# Reading a minibinder's interface through its substitutions

The target, a bacterial polymorphic toxin type 47 domain-containing protein: MWVHNCKTALRYTLKPQDLDWRGTGKTWRDAVDLAFKKTGVNKEEFSASKWAKDENGKSFPVEWRSKNGAEVSIDYPHYGVDRNGNWASGPDAPHVGWQTPGKNNTVGHIILDEVPFGRPRNK

The starting design, a 94-residue minibinder: QRLEFSREEREEILRELKRLLEEVKRRAGDDEEDEDYIDRLEFLYEEMLESRNSSDFIFHLNDFRITLEQFERRRGRRRRFRGFGGGRGFFRRR

Predicted starting complex, target first:
């Protein structure tokens, strides 16, 4: 009988467009590939806009943006509550984020067991 | 994106990028910013070597060009203000 890893409950509430890939064996690379597709913008229209260093000090891209405002990112867990104590931030787990271009864009997340690097929390 | 590259075209581009990367390494100082540019260019080059299609190749090529331009702009400013490599005349000898 397969026993799935016990997932820690998120304080963040998943939206319909979010995916929870914890325990699936899918990787952050798989998530980035899907995130680009979710933006609806061809991958080659993006360029790296932020870089982070891994544990060995080597640089890796952690945020990509297109000229029309789409974004893909690799993030460490977020934290943030409003003055009423309600969660007011992105996922409190490692994740890849994506957003479509435009003013009324869609924002989504792919929750992961881990990311090897991520955007600084206070970007 | 309209650009598609044959295998041979990708190999020729990669050879040129490798030459440029080696030139960056020779011109770079030993400060942290220059090391960051080299690390980024090396990452992008390796991703291009491993790309399976033109879209991924172009994706990393675009970032390589941008990163190289940033390095060149920074090196040009530093060279001018610091006097490094300031001579002229026979730079273009064959």
């Amino acid at each position: 009988m397969w026993v799935h890893n016990c997932k820690t409950a998120l304080r963040y509430t998943l939206k319909p467009q979010d995916l929870d890939w914890r325990g699936t064996g899918k990787t952050w690379r798989d998530a980035v590939d899907l995130a680009f597709k979710k933006t609806g913008v061809n991958k080659e229209e993006f360029s790296a806009s932020k870089w982070a260093k891994d544990e060995n000090g080597k640089s890796f891209p952690v945020e990509w943006r297109s000229k029309n405002g789409a974004e893909v990112s690799i993030d460490y867990p977020h934290y943030g509550v409003d003055r009423n104590g309600n969660w007011a931030s992105g996922p409190d787990a490692p994740h890849v984020g994506w957003q479509t271009p435009g003013k009324n864009n869609t924002v989504g997340h792919i929750i992961l067991d881990e990311v090897p690097f991520g955007r600084p929390r206070n970007k | 994106q309209r650009l598609e590259f044959s295998r041979e075209e990708r190999e020729e581009i990669l050879r040129e990028l490798k030459r440029l990367l080696e030139e960056v390494k020779r011109r770079a100082g030993d400060d942290e910013e220059d090391e960051d540019y080299i690390d980024r260019l090396e990452f992008l080059y390796e991703e291009m070597l491993e790309s399976r299609n033109s879209s991924d190749f172009i994706f990393h090529l675009n970032d390589f060009r941008i990163t190289l331009e940033q390095f060149e702009r920074r090196r040009g400013r530093r060279r001018r203000f610091r006097g490094f490599g300031g001579g002229r005349g026979f730079f273009r000898r064959r």

The site lies mainly on the target's strands and helices. The binder's second helix lays Arg40, Phe43 and Leu44 against target Trp51, while its third sets Phe59 among target Phe36, Lys43, Phe46 and Trp64. Binder Asp36, Asp39 and Asp56 form salt bridges with target Lys53, Lys58 and Lys43, respectively.

Every structure and binding effect described here is predicted by computation, not measured. Each variant changes two binder residues in the parent sequence, meaning the best design so far.

## 1. Arg40Met and Ser55His

What happens with Arg40Met in the second helix and Ser55His in the third? The variant comes out far behind in the prediction. Met40 still rests on target Trp51, and His55 keeps serine's hydrogen bond to target Glu44, but binder Asn62 loses its bond to the Glu44 backbone. Either substitution could be responsible.

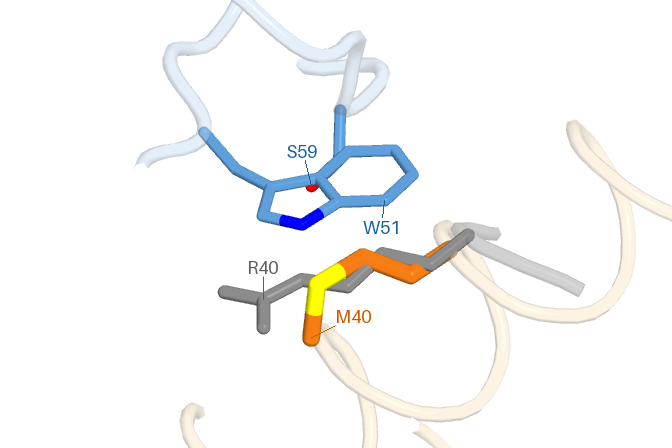
Arg40Met near target Trp51 and Ser59, with the old side chain gray, the new one orange and target residues blue. These views use one predicted model apiece and draw its polar contacts as dashes; some don't hold up in repeat predictions, and the text doesn't count them.

## 2. Arg40Leu and Glu47Lys

How do Arg40Leu and Glu47Lys, both in the second helix, fare? They leave the design far behind. Binder Arg40 lay against target Trp51 and binder Glu47 only grazed target Arg29, but the variant has no reliable placement, so its contacts cannot explain the result.

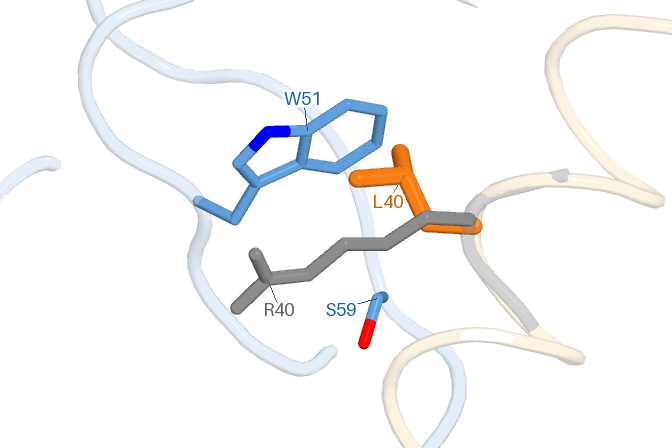
Arg40Leu near target Trp51 and Ser59, with the variant overlaid on the parent's pose.

## 3. Phe43Tyr and Ser55Gln

What comes of adding a hydroxyl with Phe43Tyr, alongside Ser55Gln? This variant comes out ahead in the prediction. Tyr43 keeps the ring's packing against target Trp51 and Pro61 and also reaches target Arg119, while Gln55 preserves the hydrogen bond to target Glu44. The extra reach may help, though the effects cannot be separated. Both substitutions enter the parent sequence.

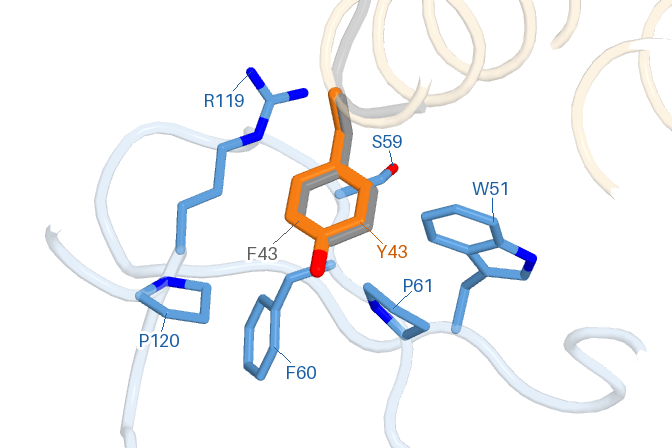
Phe43Tyr among target Trp51, Ser59, Phe60, Pro61, Arg119 and Pro120.

## 4. Asp63Ser and Phe81Glu

Where do Asp63Ser and Phe81Glu, in the third helix, take the design? It moves ahead, and both are kept. Ser63 retains aspartate's hydrogen bond to the backbone of target Ala48 while shedding its packing on target Ser47 and Ala48. A small, neutral group may sit more easily against backbone. Neither residue at binder position 81 makes lasting target contact.

Elsewhere, binder Tyr43 gains target Phe60, while binder Asp39 loses its salt bridge to target Lys58 and a backbone hydrogen bond to target Arg119.

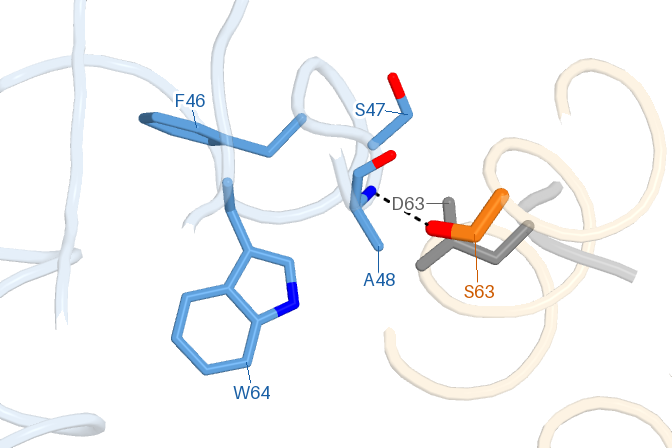
Asp63Ser beside target Phe46, Ser47, Ala48 and Trp64.

## 5. Arg2Ser and Phe90Leu

What about Arg2Ser in the opening loop and Phe90Leu in the fourth helix? The prediction is about level, so the parent sequence stays. Neither position holds onto the target before or after, which fits the lack of change.

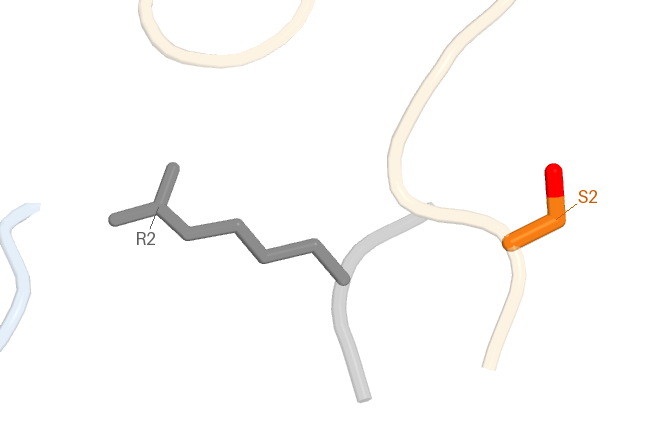
Arg2Ser with the parent overlaid on the new pose and no target residue close enough to draw.

## 6. Asp39Phe and Leu44Pro

How does the second helix respond to Asp39Phe and Leu44Pro? The variant falls far behind. Phe39 packs against target Lys58 and Ser59, where aspartate only brushed target Gly57 and Ser59. However, Pro44 gives up leucine's contact with target Trp51, and binder Ser63 loses its bond to target Ala48. Proline lacks the amide hydrogen that helices rely on, making it the likelier, though unproven, cause.

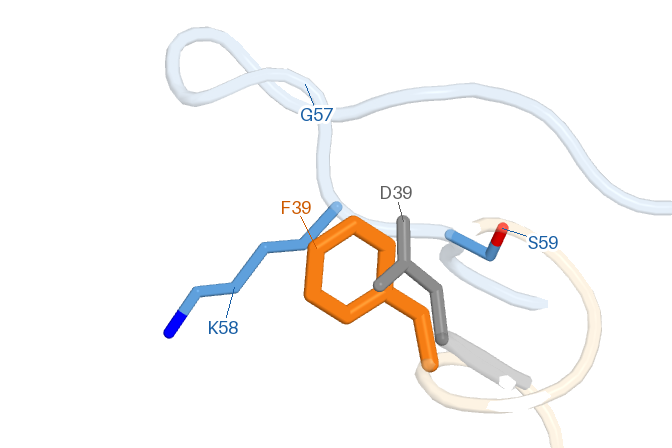
Asp39Phe beside target Gly57, Lys58 and Ser59.

## 7. Leu3Met and Phe59Leu

What follows from Leu3Met in the loop and Phe59Leu in the third helix? The pair comes out ahead in the prediction and joins the parent sequence. Leu59 touches the same target residues as phenylalanine: Phe36, Lys43, Phe46 and Trp64. Met3 just grazes target Glu44, where leucine had no stable contact.

Binder Asn62 gains a hydrogen bond to the backbone of target Phe46 and packs against target Ser47, and binder Ser63 settles against target Ala48. Perhaps the smaller leucine lets the helix seat more closely, although Met3 may contribute.

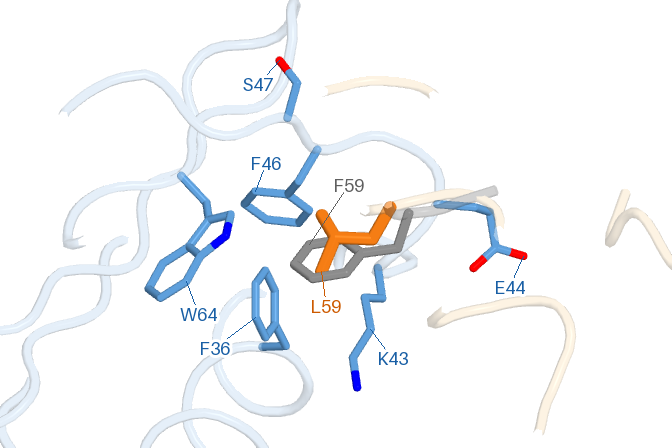
Phe59Leu among target Phe36, Lys43, Glu44, Phe46, Ser47 and Trp64.

## 8. Arg40Tyr and Ile58Val

What does Arg40Tyr do when paired with Ile58Val in the third helix? The design lands far behind. Tyr40 touches target Pro61 as well as Trp51, but the shorter Val58 loses isoleucine's packing on target Glu44, and the binder docks differently. An added contact does not guarantee a better predicted fit.

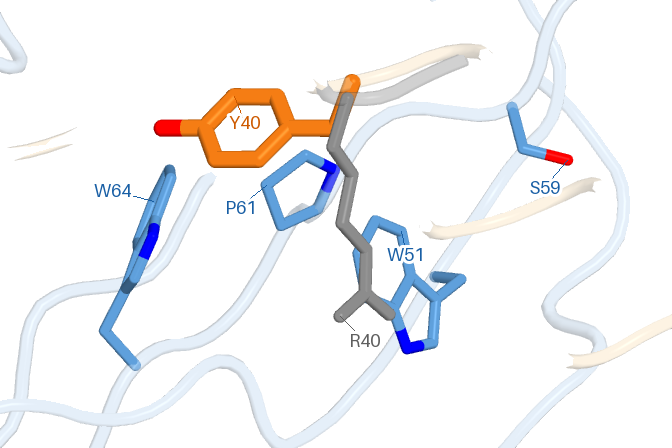
Arg40Tyr near target Trp51, Ser59, Pro61 and Trp64, with the parent overlaid on the new pose.

## 9. Asp39Glu and Gly87Tyr

How do Asp39Glu and the fourth helix's Gly87Tyr compare with the parent sequence? They come out roughly even and are not kept. The longer Glu39 turns glancing contacts into a salt bridge with target Lys53 and a hydrogen bond to target Ser59. Such bonds compete with water, which may limit their value. Binder position 87 remains unengaged.

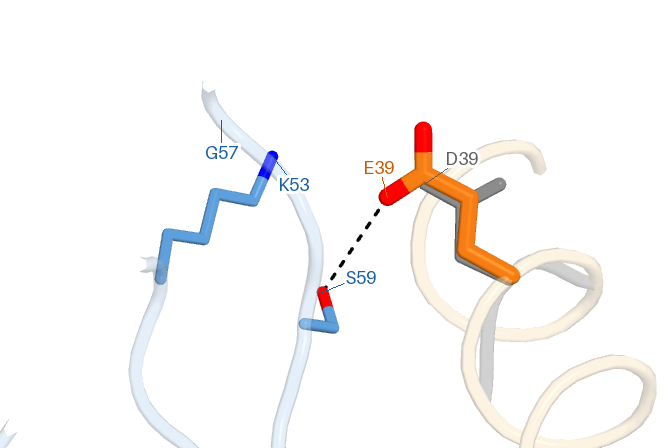
Asp39Glu near target Lys53, Gly57 and Ser59.

## 10. Arg2His and Glu32Gln

What is the effect of Arg2His with Glu32Gln in the second helix? The prediction hardly moves, and the parent stands. By now binder Arg2 forms a salt bridge with target Glu44. His2 replaces it with a hydrogen bond and packs against target Asn42 and Glu44, apparently a fair exchange. Binder Gln32, like glutamate, only skims target Lys53.

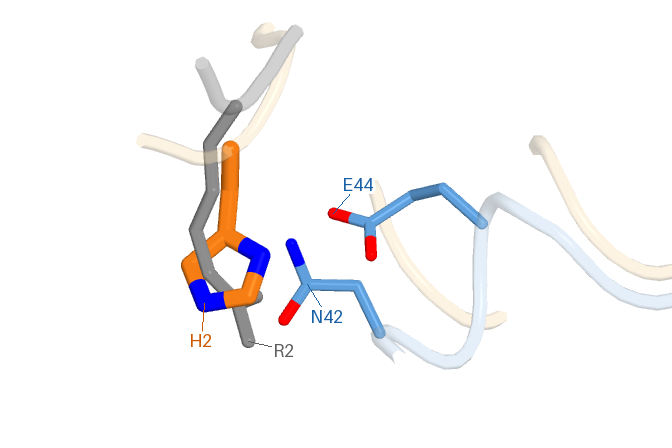
Arg2His beside target Asn42 and Glu44.

## 11. Arg40Gln and Leu49Lys

Where do Arg40Gln and Leu49Lys leave the second helix? The variant finishes about level and is set aside. Gln40 packs against target Trp51 as arginine does, suggesting that a positive charge is not essential there. Binder position 49 stays uninvolved, while binder Asp39 gains packing on target Ser59.

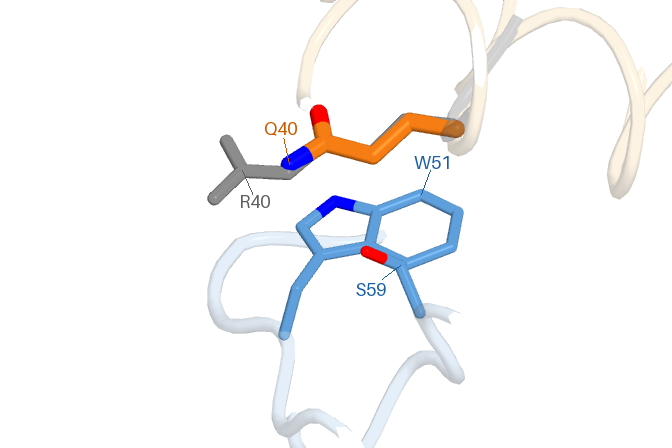
Arg40Gln near target Trp51 and Ser59.

## 12. Arg40Glu and Ser63Ala

What happens when Arg40Glu accompanies Ser63Ala? The variant comes out far behind in the prediction, with no dependable pose. One substitution reverses the charge beside target Trp51, and the other removes the hydroxyl from a residue bonded to the backbone of target Ala48. Either could matter, but no trustworthy new contacts settle it.

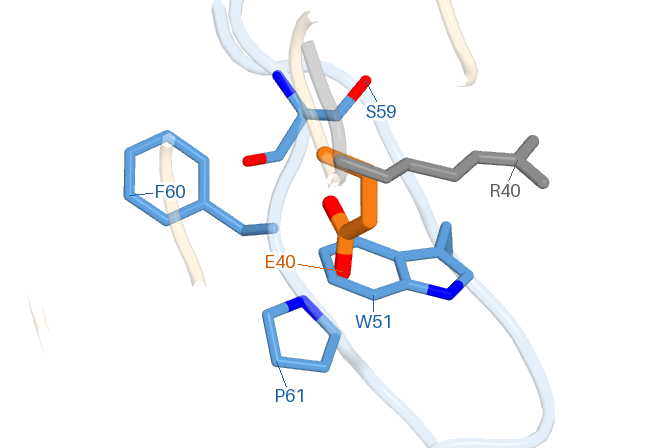
Arg40Glu near target Trp51, Ser59, Phe60 and Pro61, with the variant overlaid on the parent's pose.

## 13. Asp39Glu and Arg82Ile

How does Asp39Glu fare with Arg82Ile in the third helix? The result is close to a tie, and the parent remains. Glu39 again hydrogen-bonds to target Ser59, this time without the salt bridge to target Lys53, hinting that the bridge is not firmly held. Binder position 82 has no persistent target contact either way.

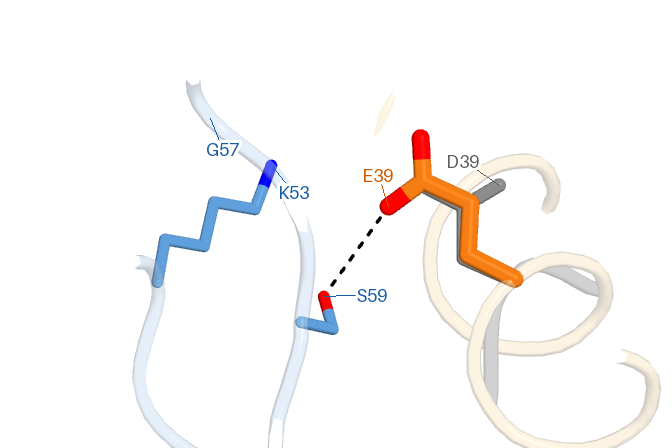
Asp39Glu beside target Lys53, Gly57 and Ser59.

## 14. Arg40Gln and Gly87Tyr

What does combining Arg40Gln with Gly87Tyr bring? The variant is neither clearly ahead nor behind, so neither is retained. Gln40 maintains the contact with target Trp51, and Tyr87, despite its bulk, finds no more of a hold on the target than glycine.

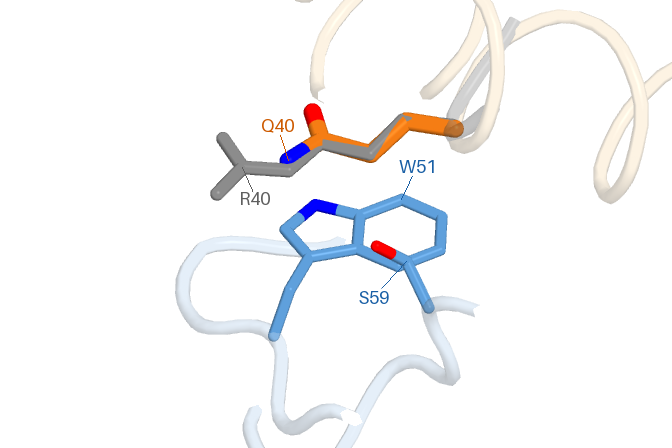
Arg40Gln alongside target Trp51 and Ser59.

## 15. Gln1Asn and Arg40Gln

And what if Arg40Gln comes with Gln1Asn at the start of the chain? The prediction is again about even, leaving the parent in place. Binder position 1 makes no regular target contact, and Gln40 still lies on target Trp51. Similar results with different partners suggest that glutamine is tolerated here.

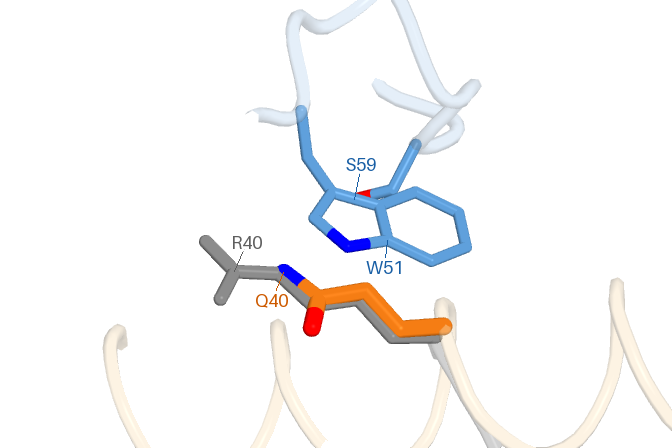
Arg40Gln with neighboring target Trp51 and Ser59.

## 16. Arg40Lys and Gln55Glu

How do Arg40Lys and Gln55Glu turn out? They roughly match the parent sequence without replacing it. Lys40 keeps target Trp51 and adds target Ser59, to which binder Asp36 now hydrogen-bonds. Glu55 packs against target Lys43 and Glu44, which Gln55 by now only brushes, but brings its negative charge near that of Glu44. Gains and repulsion may cancel.

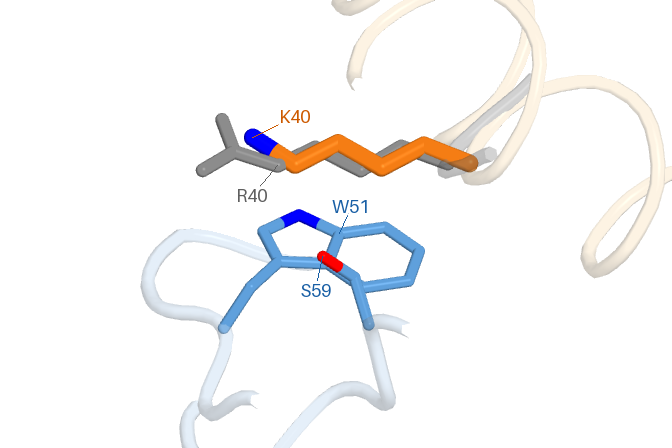
Arg40Lys near target Trp51 and Ser59.

## 17. Arg40Trp and Leu59Ile

What results from Arg40Trp together with Leu59Ile? The prediction puts the variant far behind. Trp40 spreads across target Trp51, Phe60 and Pro61, but the binder shifts pose and Ile59 loses leucine's contacts with target Phe36, Lys43, Phe46 and Trp64. The large ring may displace the binder, or isoleucine, which branches nearer the backbone, may fit poorly.

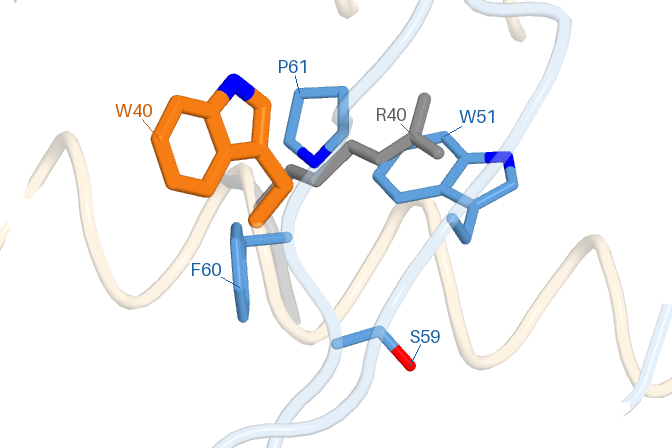
Arg40Trp near target Trp51, Ser59, Phe60 and Pro61, with the parent overlaid on the new pose.

## What this target wants

The best design is variant 7, which carries Leu3Met, Phe43Tyr, Ser55Gln, Phe59Leu, Asp63Ser and Phe81Glu. It comes out far ahead of the start in the prediction, with a confidently modelled interface.

Its sequence: QRMEFSREEREEILRELKRLLEEVKRRAGDDEEDEDYIDRLEYLYEEMLESRNSQDFILHLNSFRITLEQFERRRGRRRRERGFGGGRGFFRRR

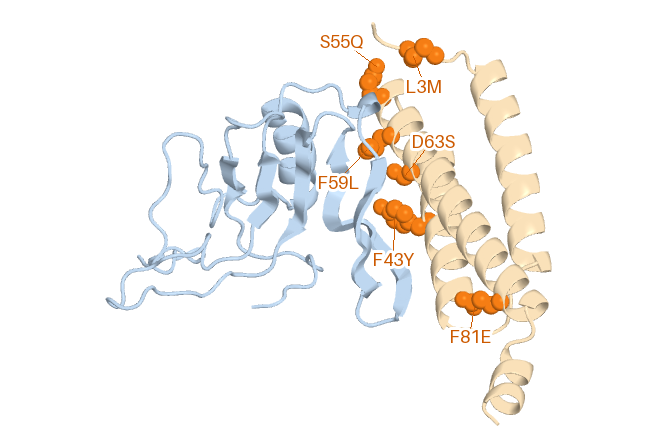
The final complex, with the target pale blue, the binder pale orange and side chains that differ from the start as orange spheres.

The predictions favor covering two hydrophobic patches. Around target Trp51, Phe60 and Pro61, they favor an aromatic binder Tyr43, supported by Leu44 and a long, polar side chain at 40: arginine, glutamine or lysine. Against target Phe36, Lys43, Phe46 and Trp64, they favor leucine at binder position 59, with neighboring Ile58 on target Glu44.

Polar residues complete the fit. Binder Asn62 and the small, neutral Ser63 bond to the backbone of target Glu44, Phe46 and Ala48. Binder Arg2, Asp36 and Asp56 pair with target Glu44, Lys53 and Lys43, though histidine also serves at position 2. Extra polar bonds from binder position 39 bring no clear predicted gain.

The predictions argue against hydrophobic, aromatic or acidic residues at binder position 40, proline at 44, valine at 58, isoleucine at 59 and alanine at 63. Each appears only alongside another substitution, so these cautions are inferences from pairs.